Researcher: A glutamate on a helix, just ahead of a β-strand, marks this site on the CRISPR-associated endonuclease Cas2 from Achromobacter. The binder is a nanobody, numbered sequentially rather than by an antibody scheme.

Target: MAHYFIAYDLTNASQERYQELEDLIESLGTSVHLQYSVFYLRSNMELKALRDTIGTKINKNEKLMVIDAKNCIGKGHGNDWDTLLAVWKRP

Starting nanobody: QVQLQESGGGLVQAGGSLRLSCAASGTTSNFYIMGWYRQAPGKQREWVAGIHRNGDIIYADFVKGRFTISRDNAKNTVFLQMNSLKPEDTAVYYCNRRGPGGRFGYDPWGKGTQVTVSS

This is the structural model for those sequences.
Amino acid sequence: MAHYFIAYDLTNASQERYQELEDLIESLGTSVHLQYSVFYLRSNMELKALRDTIGTKINKNEKLMVIDAKNCIGKGHGNDWDTLLAVWKRP
Amino acid sequence: QVQLQESGGGLVQAGGSLRLSCAASGTTSNFYIMGWYRQAPGKQREWVAGIHRNGDIIYADFVKGRFTISRDNAKNTVFLQMNSLKPEDTAVYYCNRRGPGGRFGYDPWGKGTQVTVSS
């Protein structure tokens, strides 16, 4: 299991497009929606496979970044950060 | 708009058990993660346990196998079975959830349910 952060920029996207993308991310493992366009995701999927799968919902002029993370530190997320740490620490 | 109602709290002797319930009413049972939190007097609210929509269950370290979170999807209800209770577990217990819609946020916090563990 690896720890990923997923960040995206959609351009002029409808609420429905955001929901489609976010539902897809939530389906790929145990995830926490940390910021408007940032997720934490714990998944068995490989880095490239995650980028390719999520990328099917990202248009030509939009952005996607998938980060395989060794450690993380945050500020201002409150209880969402506690949830993230608990998912992170699972065996 | 989802409304969450906690119940099942009470006074119990140390070593005893309680089962908390979190009933969701309103628009939908749709959620990404549902959690239990607690707040003792003079302390910050702290996360206790969570259950992800995929069934993954997550506990805070201090739980140490004493608490079990579960859900009944048919009733939109999440439970916290608390065993081997200690005086330091005395707190108001809250539930809350994350779900789709609005892109980001929690539902409003409820009144919680008081748990008091006497020695």

Modeller: That glutamate is the target's E26, touched by the binder's Y32, H52 and R53. Every structure and effect on binding here comes from computation, not experiment. Each step changes the incumbent, the best design so far.

Researcher: Would I57W with R98S leave the nanobody binding any differently?

Modeller: Yes, more weakly, by prediction. I57 in CDR2 only grazes target R90, while R98 in CDR3 salt-bridges target D80 and hydrogen-bonds to the H33 backbone. Serine lacks that charge and reach, but the pose becomes uncertain, and the bulky tryptophan may also matter.

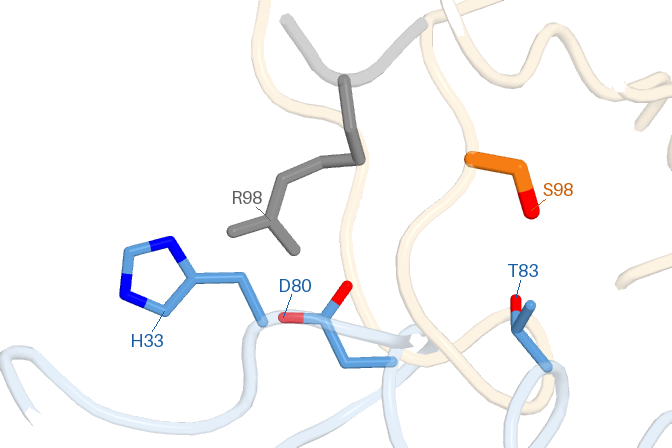
R98S overlaid on the earlier pose near H33 and D80, with the old side chain gray, the new orange and target residues blue. Throughout, dashed lines are the polar contacts of just the one model drawn; the text follows the consensus of the predictions, so the two can differ.

Researcher: Should I expect R53F with Y106I to leave binding intact, or change it?

Modeller: Expect a change for the worse. R53 in CDR2 hydrogen-bonds to the backbone of target D23, and Y106 in CDR3 to target D80. Neither greasy replacement side chain can donate such a bond, and no reliable pose emerges.

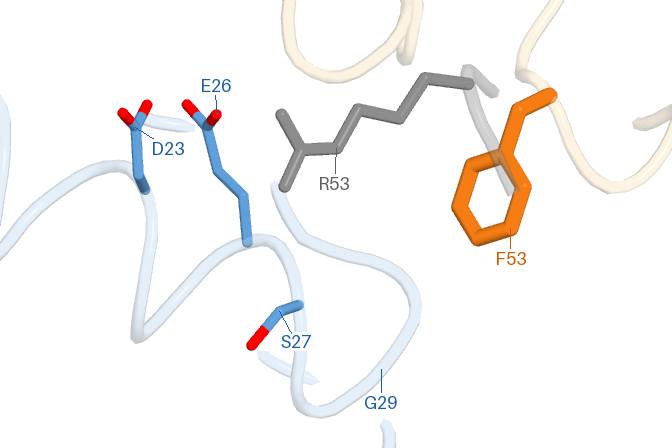
R53F beside target D23, E26 and S27.

Researcher: Does I33Q with R103Q improve recognition of the target?

Modeller: No, predicted recognition worsens. I33 in CDR1 just brushes target T83. R103 in CDR3 lies against target Y18 and Y36, salt-bridges E22, and hydrogen-bonds to S37 and the Y36 backbone. Shorter, neutral glutamine probably cannot cover all that, though its placement is unresolved.

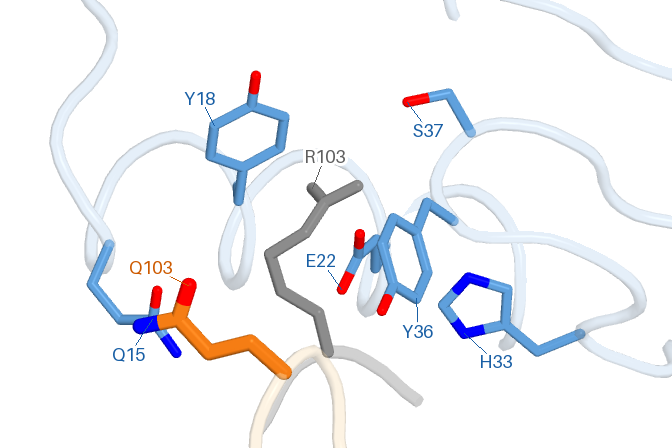
R103Q overlaid on the earlier pose near target Y18, E22 and Y36.

Researcher: Would Y32P with R103I disrupt binding?

Modeller: Yes, modelled binding suffers, with no dependable pose. Y32 in CDR1 rests on target E26, and proline could bend that loop. Isoleucine at 103 stays hydrophobic but lacks arginine's hydrogen-bond donors. Either could be responsible.

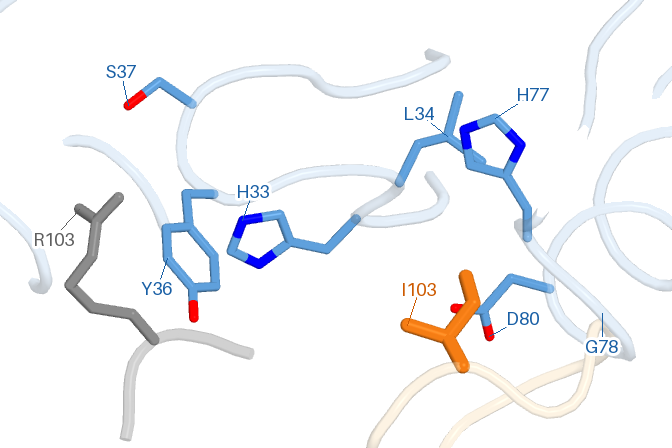
R103I overlaid on the earlier pose near target H33, Y36 and S37.

Researcher: True or false: with R98E and F104R, the nanobody no longer binds as well as the incumbent.

Modeller: True, it is predicted to bind less well. Glutamate puts negative charge where R98 pairs with target D80, inviting repulsion. F104 in CDR3 has no lasting target contact, and the pose is too doubtful to show what arginine does there.

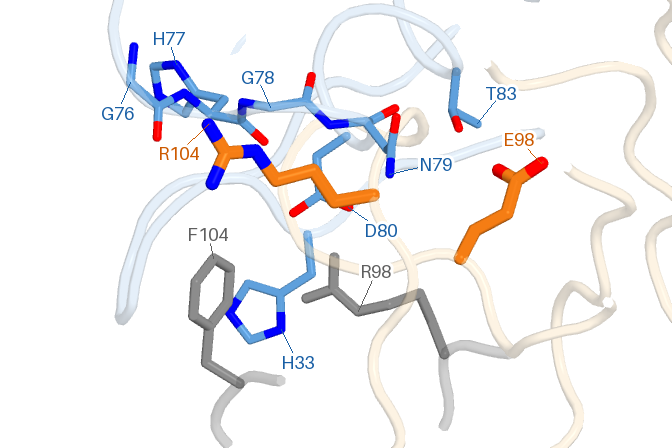
R98E and F104R overlaid on the earlier pose near target H33, N79 and D80.

Researcher: Would N54G with I58T make any difference to binding?

Modeller: Yes, it computes as weaker, without a settled pose. In CDR2, N54 hydrogen-bonds to target T30, and I58 sits against target A86 and V87. Glycine removes the bonding side chain, while threonine keeps a branched shape but is smaller and more polar. Their effects cannot be separated here.

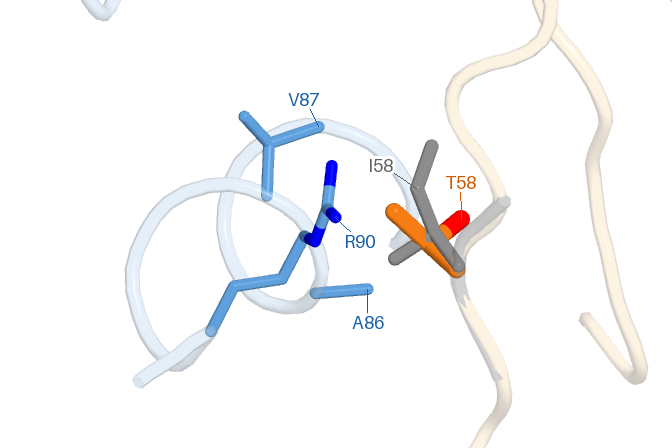
I58T overlaid on the earlier pose near target A86, V87 and R90.

Researcher: Should I expect Y32K with F104V to preserve binding or alter it?

Modeller: Expect it to worsen. Lysine looks suited to target E26, where Y32 rests, but valine also shrinks an aromatic CDR3 residue. With no trustworthy pose, the contacts do not explain the loss.

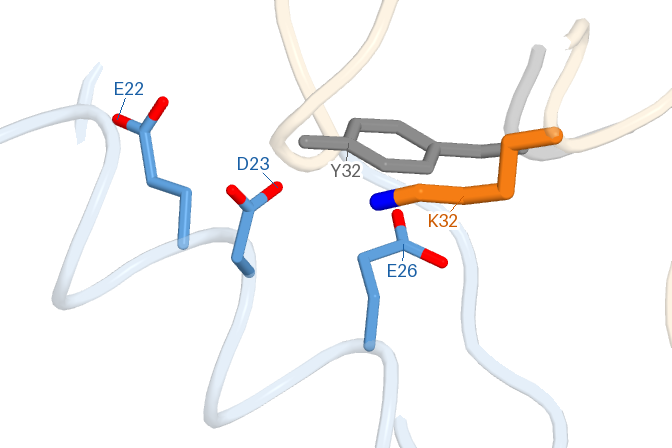
Y32K overlaid on the earlier pose near target E22, D23 and E26.

Researcher: Does R53K with I57P give better recognition?

Modeller: No, the prediction is poorer and the placement unclear. Lysine keeps R53's charge near target D23 and E26. Proline at 57, by target R90, removes a backbone NH and restricts the chain, so it may distort CDR2.

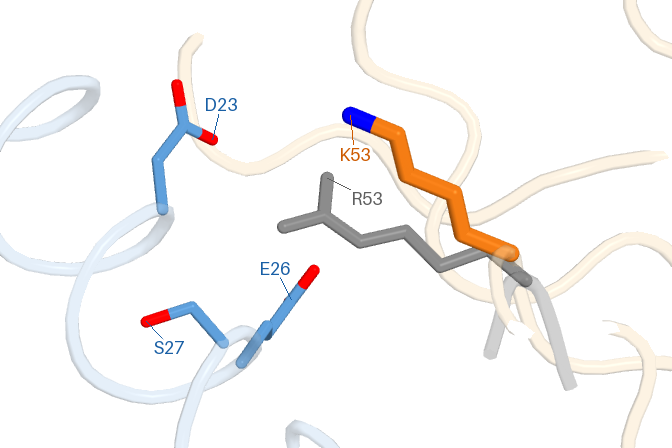
R53K beside target D23, E26 and S27.

Researcher: Would R103K with F104L disrupt binding?

Modeller: Yes, it is predicted to, and no firm pose appears. Lysine keeps the charge but lacks the flat, multi-donor group R103 brings to target Y18, Y36 and S37. Leucine removes the neighboring ring, so either loss could count.

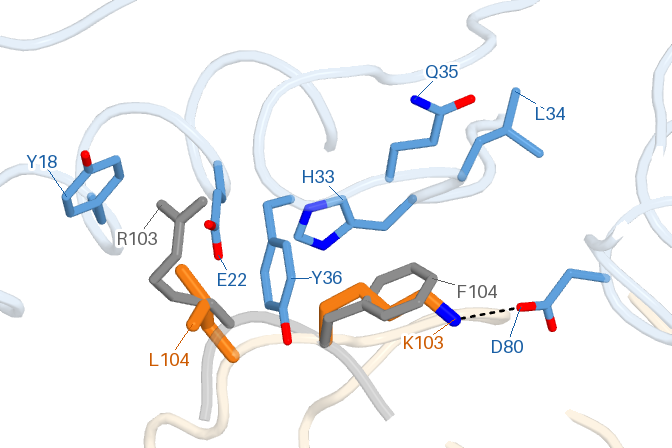
R103K and F104L near target Y18, E22 and Y36.

Researcher: True or false: with Y32R and P100Q, the nanobody binds less well than the incumbent.

Modeller: False; it is predicted to bind far better, and becomes the incumbent. Where tyrosine merely rests on target E26, R32 salt-bridges E22, D23 and E26. In CDR3, P100 only skims target Q19, whereas Q100's backbone hydrogen-bonds to target H33. Binder G101 also gains backbone bonds with target H33 and Y36, although binder R98 loses its H33 bond and R103 its E22 bridge. Charge matching and a less constrained loop plausibly both help.

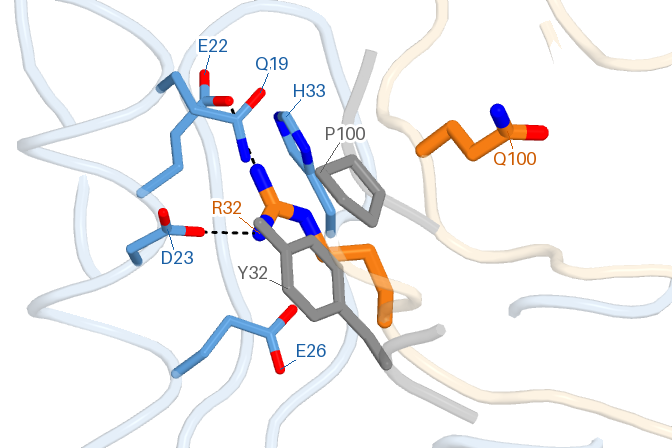
Y32R and P100Q with target E22, D23, E26 and H33.

Researcher: Would R32N with R53Y leave it binding differently from this incumbent?

Modeller: Yes, far more weakly in the model, with no credible pose. R53 now salt-bridges target D23, alongside R32. Both replacements are neutral, probably leaving that acidic helix without a charged partner.

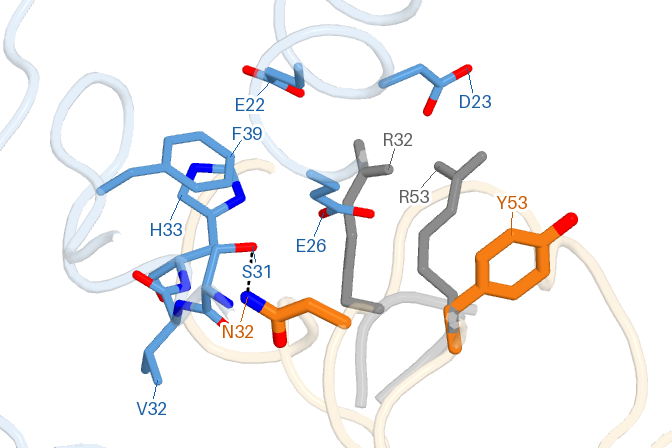
R32N and R53Y near target E22, D23 and E26.

Researcher: Should I expect D56F with G99I to leave binding intact?

Modeller: No, expect it to be much worse. D56 in CDR2 hydrogen-bonds to target T30 and salt-bridges R90, which phenylalanine cannot do. G99 in CDR3 uses its backbone to bond with target H33 and D80, and isoleucine may crowd that approach. The resulting arrangement is uncertain.

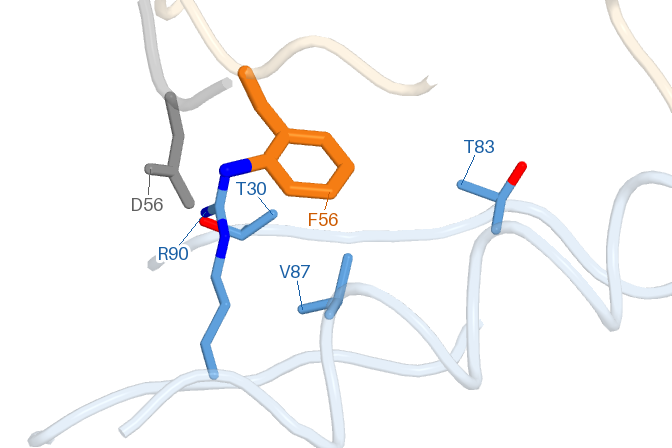
D56F near target T30, V87 and R90.

Researcher: Does I33D with N54F improve recognition?

Modeller: No, computed recognition falls sharply, and the pose is unreliable. I33 lightly touches target S31, V32 and T83, where aspartate might be a partly buried charge. Phenylalanine at 54 cannot keep the hydrogen bond to target T30.

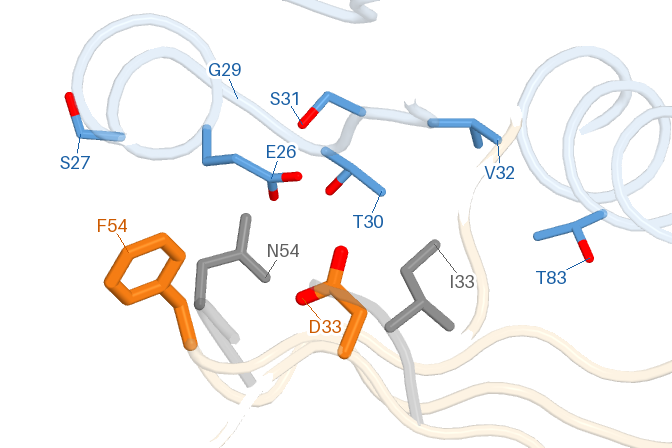
N54F and I33D overlaid on the earlier pose near target T30, V32 and T83.

Researcher: Would R32Y with F104S disrupt binding?

Modeller: Yes, severely, the prediction says, leaving no convincing pose. Tyrosine gives up R32's salt bridges. In this incumbent F104 leans on target Q15 and Y18, a surface that little serine probably cannot cover.

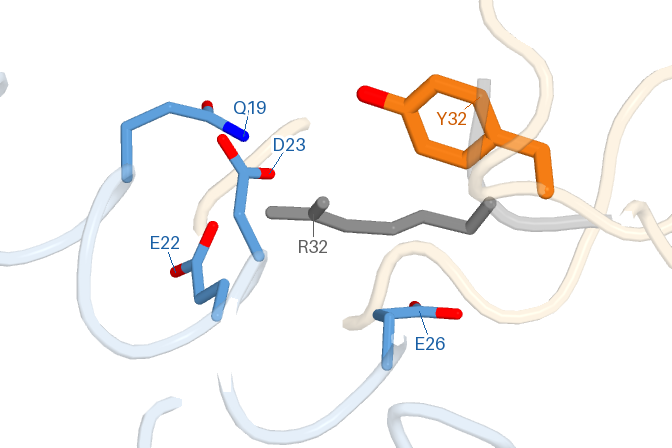
R32Y near target E22, D23 and E26.

Researcher: True or false: with N30L and R103A, binding falls below the incumbent's.

Modeller: True, far below, as modelled. N30 in CDR1 hydrogen-bonds to target D23, which leucine cannot. Alanine removes nearly all the side chain R103 offers target Y18, Y36 and S37. Both losses are plausible causes, though the pose is undetermined.

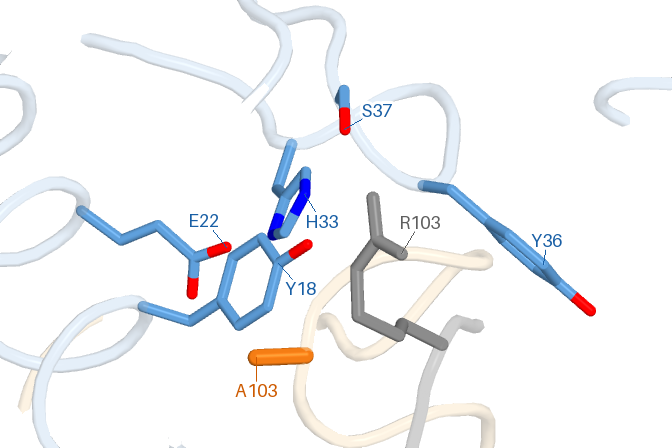
R103A overlaid on the earlier pose near target Y18, Y36 and S37.

Researcher: Would I33Y with Q100P bind any differently?

Modeller: Yes, predicted binding is far weaker. Y33 packs against target T83, and binder I57 gains a backbone bond to target R90. But P100 loses the bond to target H33, and binder H52 and N54 lose contacts with target T30 and S31. Proline may suit this backbone-bonding loop poorly, or tyrosine may displace CDR2.

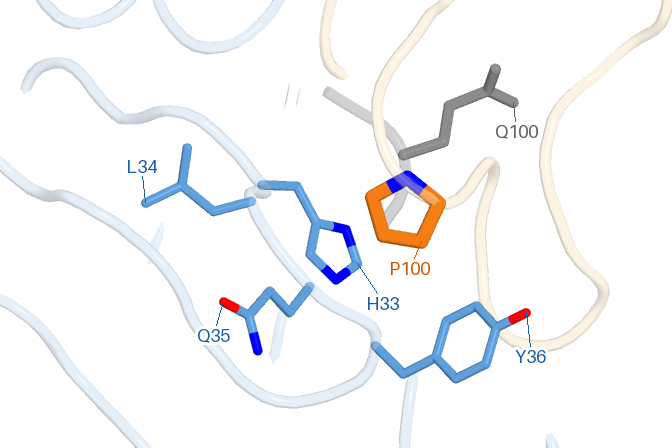
Q100P beside target H33, Q35 and Y36.

Researcher: Should I expect R32Y with R53G to preserve binding or change it?

Modeller: Expect a large change for the worse. Both arginines' salt bridges vanish: Y32 scarcely reaches target E26, and G53 holds no stable contact. Binder F31 and H52 gain contacts with target S27 and G29, but framework W47 leaves target N79, D82 and T83, suggesting the nanobody shifts.

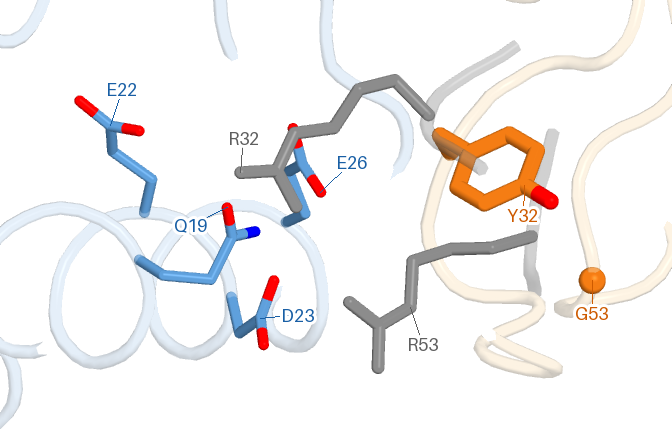
R32Y and R53G near target E22, D23 and E26.

Researcher: Does R53G with I58T improve recognition?

Modeller: Yes, predicted recognition improves greatly, making this the incumbent. G53 gives up the bridge to target D23 and only grazes E26, while T58 keeps target A86 but not V87. Binder N54 gains packing and a hydrogen bond at target G29's backbone, and I57's backbone bonds to target R90, though binder H52 loses a bond to target S31. Smaller side chains may let CDR2 settle closer. Each change also appears in a losing pair, so context matters; here R32 remains to serve the acidic helix.

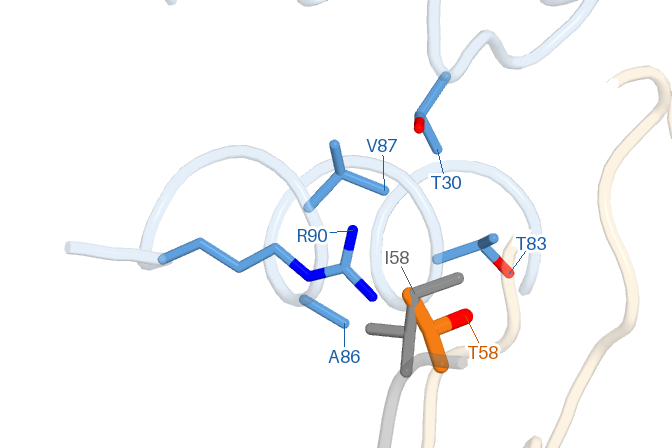
I58T near target A86, V87 and R90.

Researcher: Which design is best overall?

Modeller: This one, carrying Y32R, R53G, I58T and P100Q. Its predicted interface is confident and ranks far above the start.

Final nanobody: QVQLQESGGGLVQAGGSLRLSCAASGTTSNFRIMGWYRQAPGKQREWVAGIHGNGDITYADFVKGRFTISRDNAKNTVFLQMNSLKPEDTAVYYCNRRGQGGRFGYDPWGKGTQVTVSS

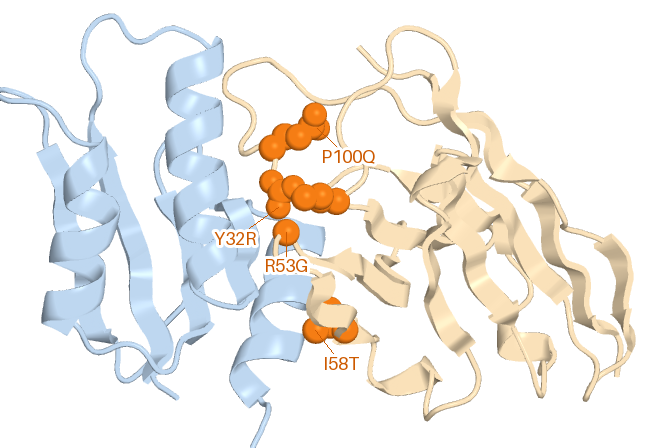
The final complex, target pale blue and binder pale orange, with side chains that differ from the start as orange spheres.

Researcher: What does this target want from a binder?

Modeller: The predictions favor arginine at binder position 32, facing target D23 and E26. In CDR3, they favor a backbone free to hydrogen-bond with target H33 and Y36, as at Q100 and G101, then R103 against target Y18, Y36 and S37 and aromatic F104 on Q15 and Y18. In CDR2, they favor polar H52, N54 and D56 along target G29 to S31, with D56 pairing with target R90, and smaller residues at 53 and 58 when R32 is present. Framework aromatics Y37 and W47 cover the target helix around N79.

They disfavor removing both positive charges from beside the acidic helix, replacing R98 or R103, putting greasy rings at 54 or 56, and placing proline at the interface positions tried. Because every change comes paired with another, these preferences remain inferences.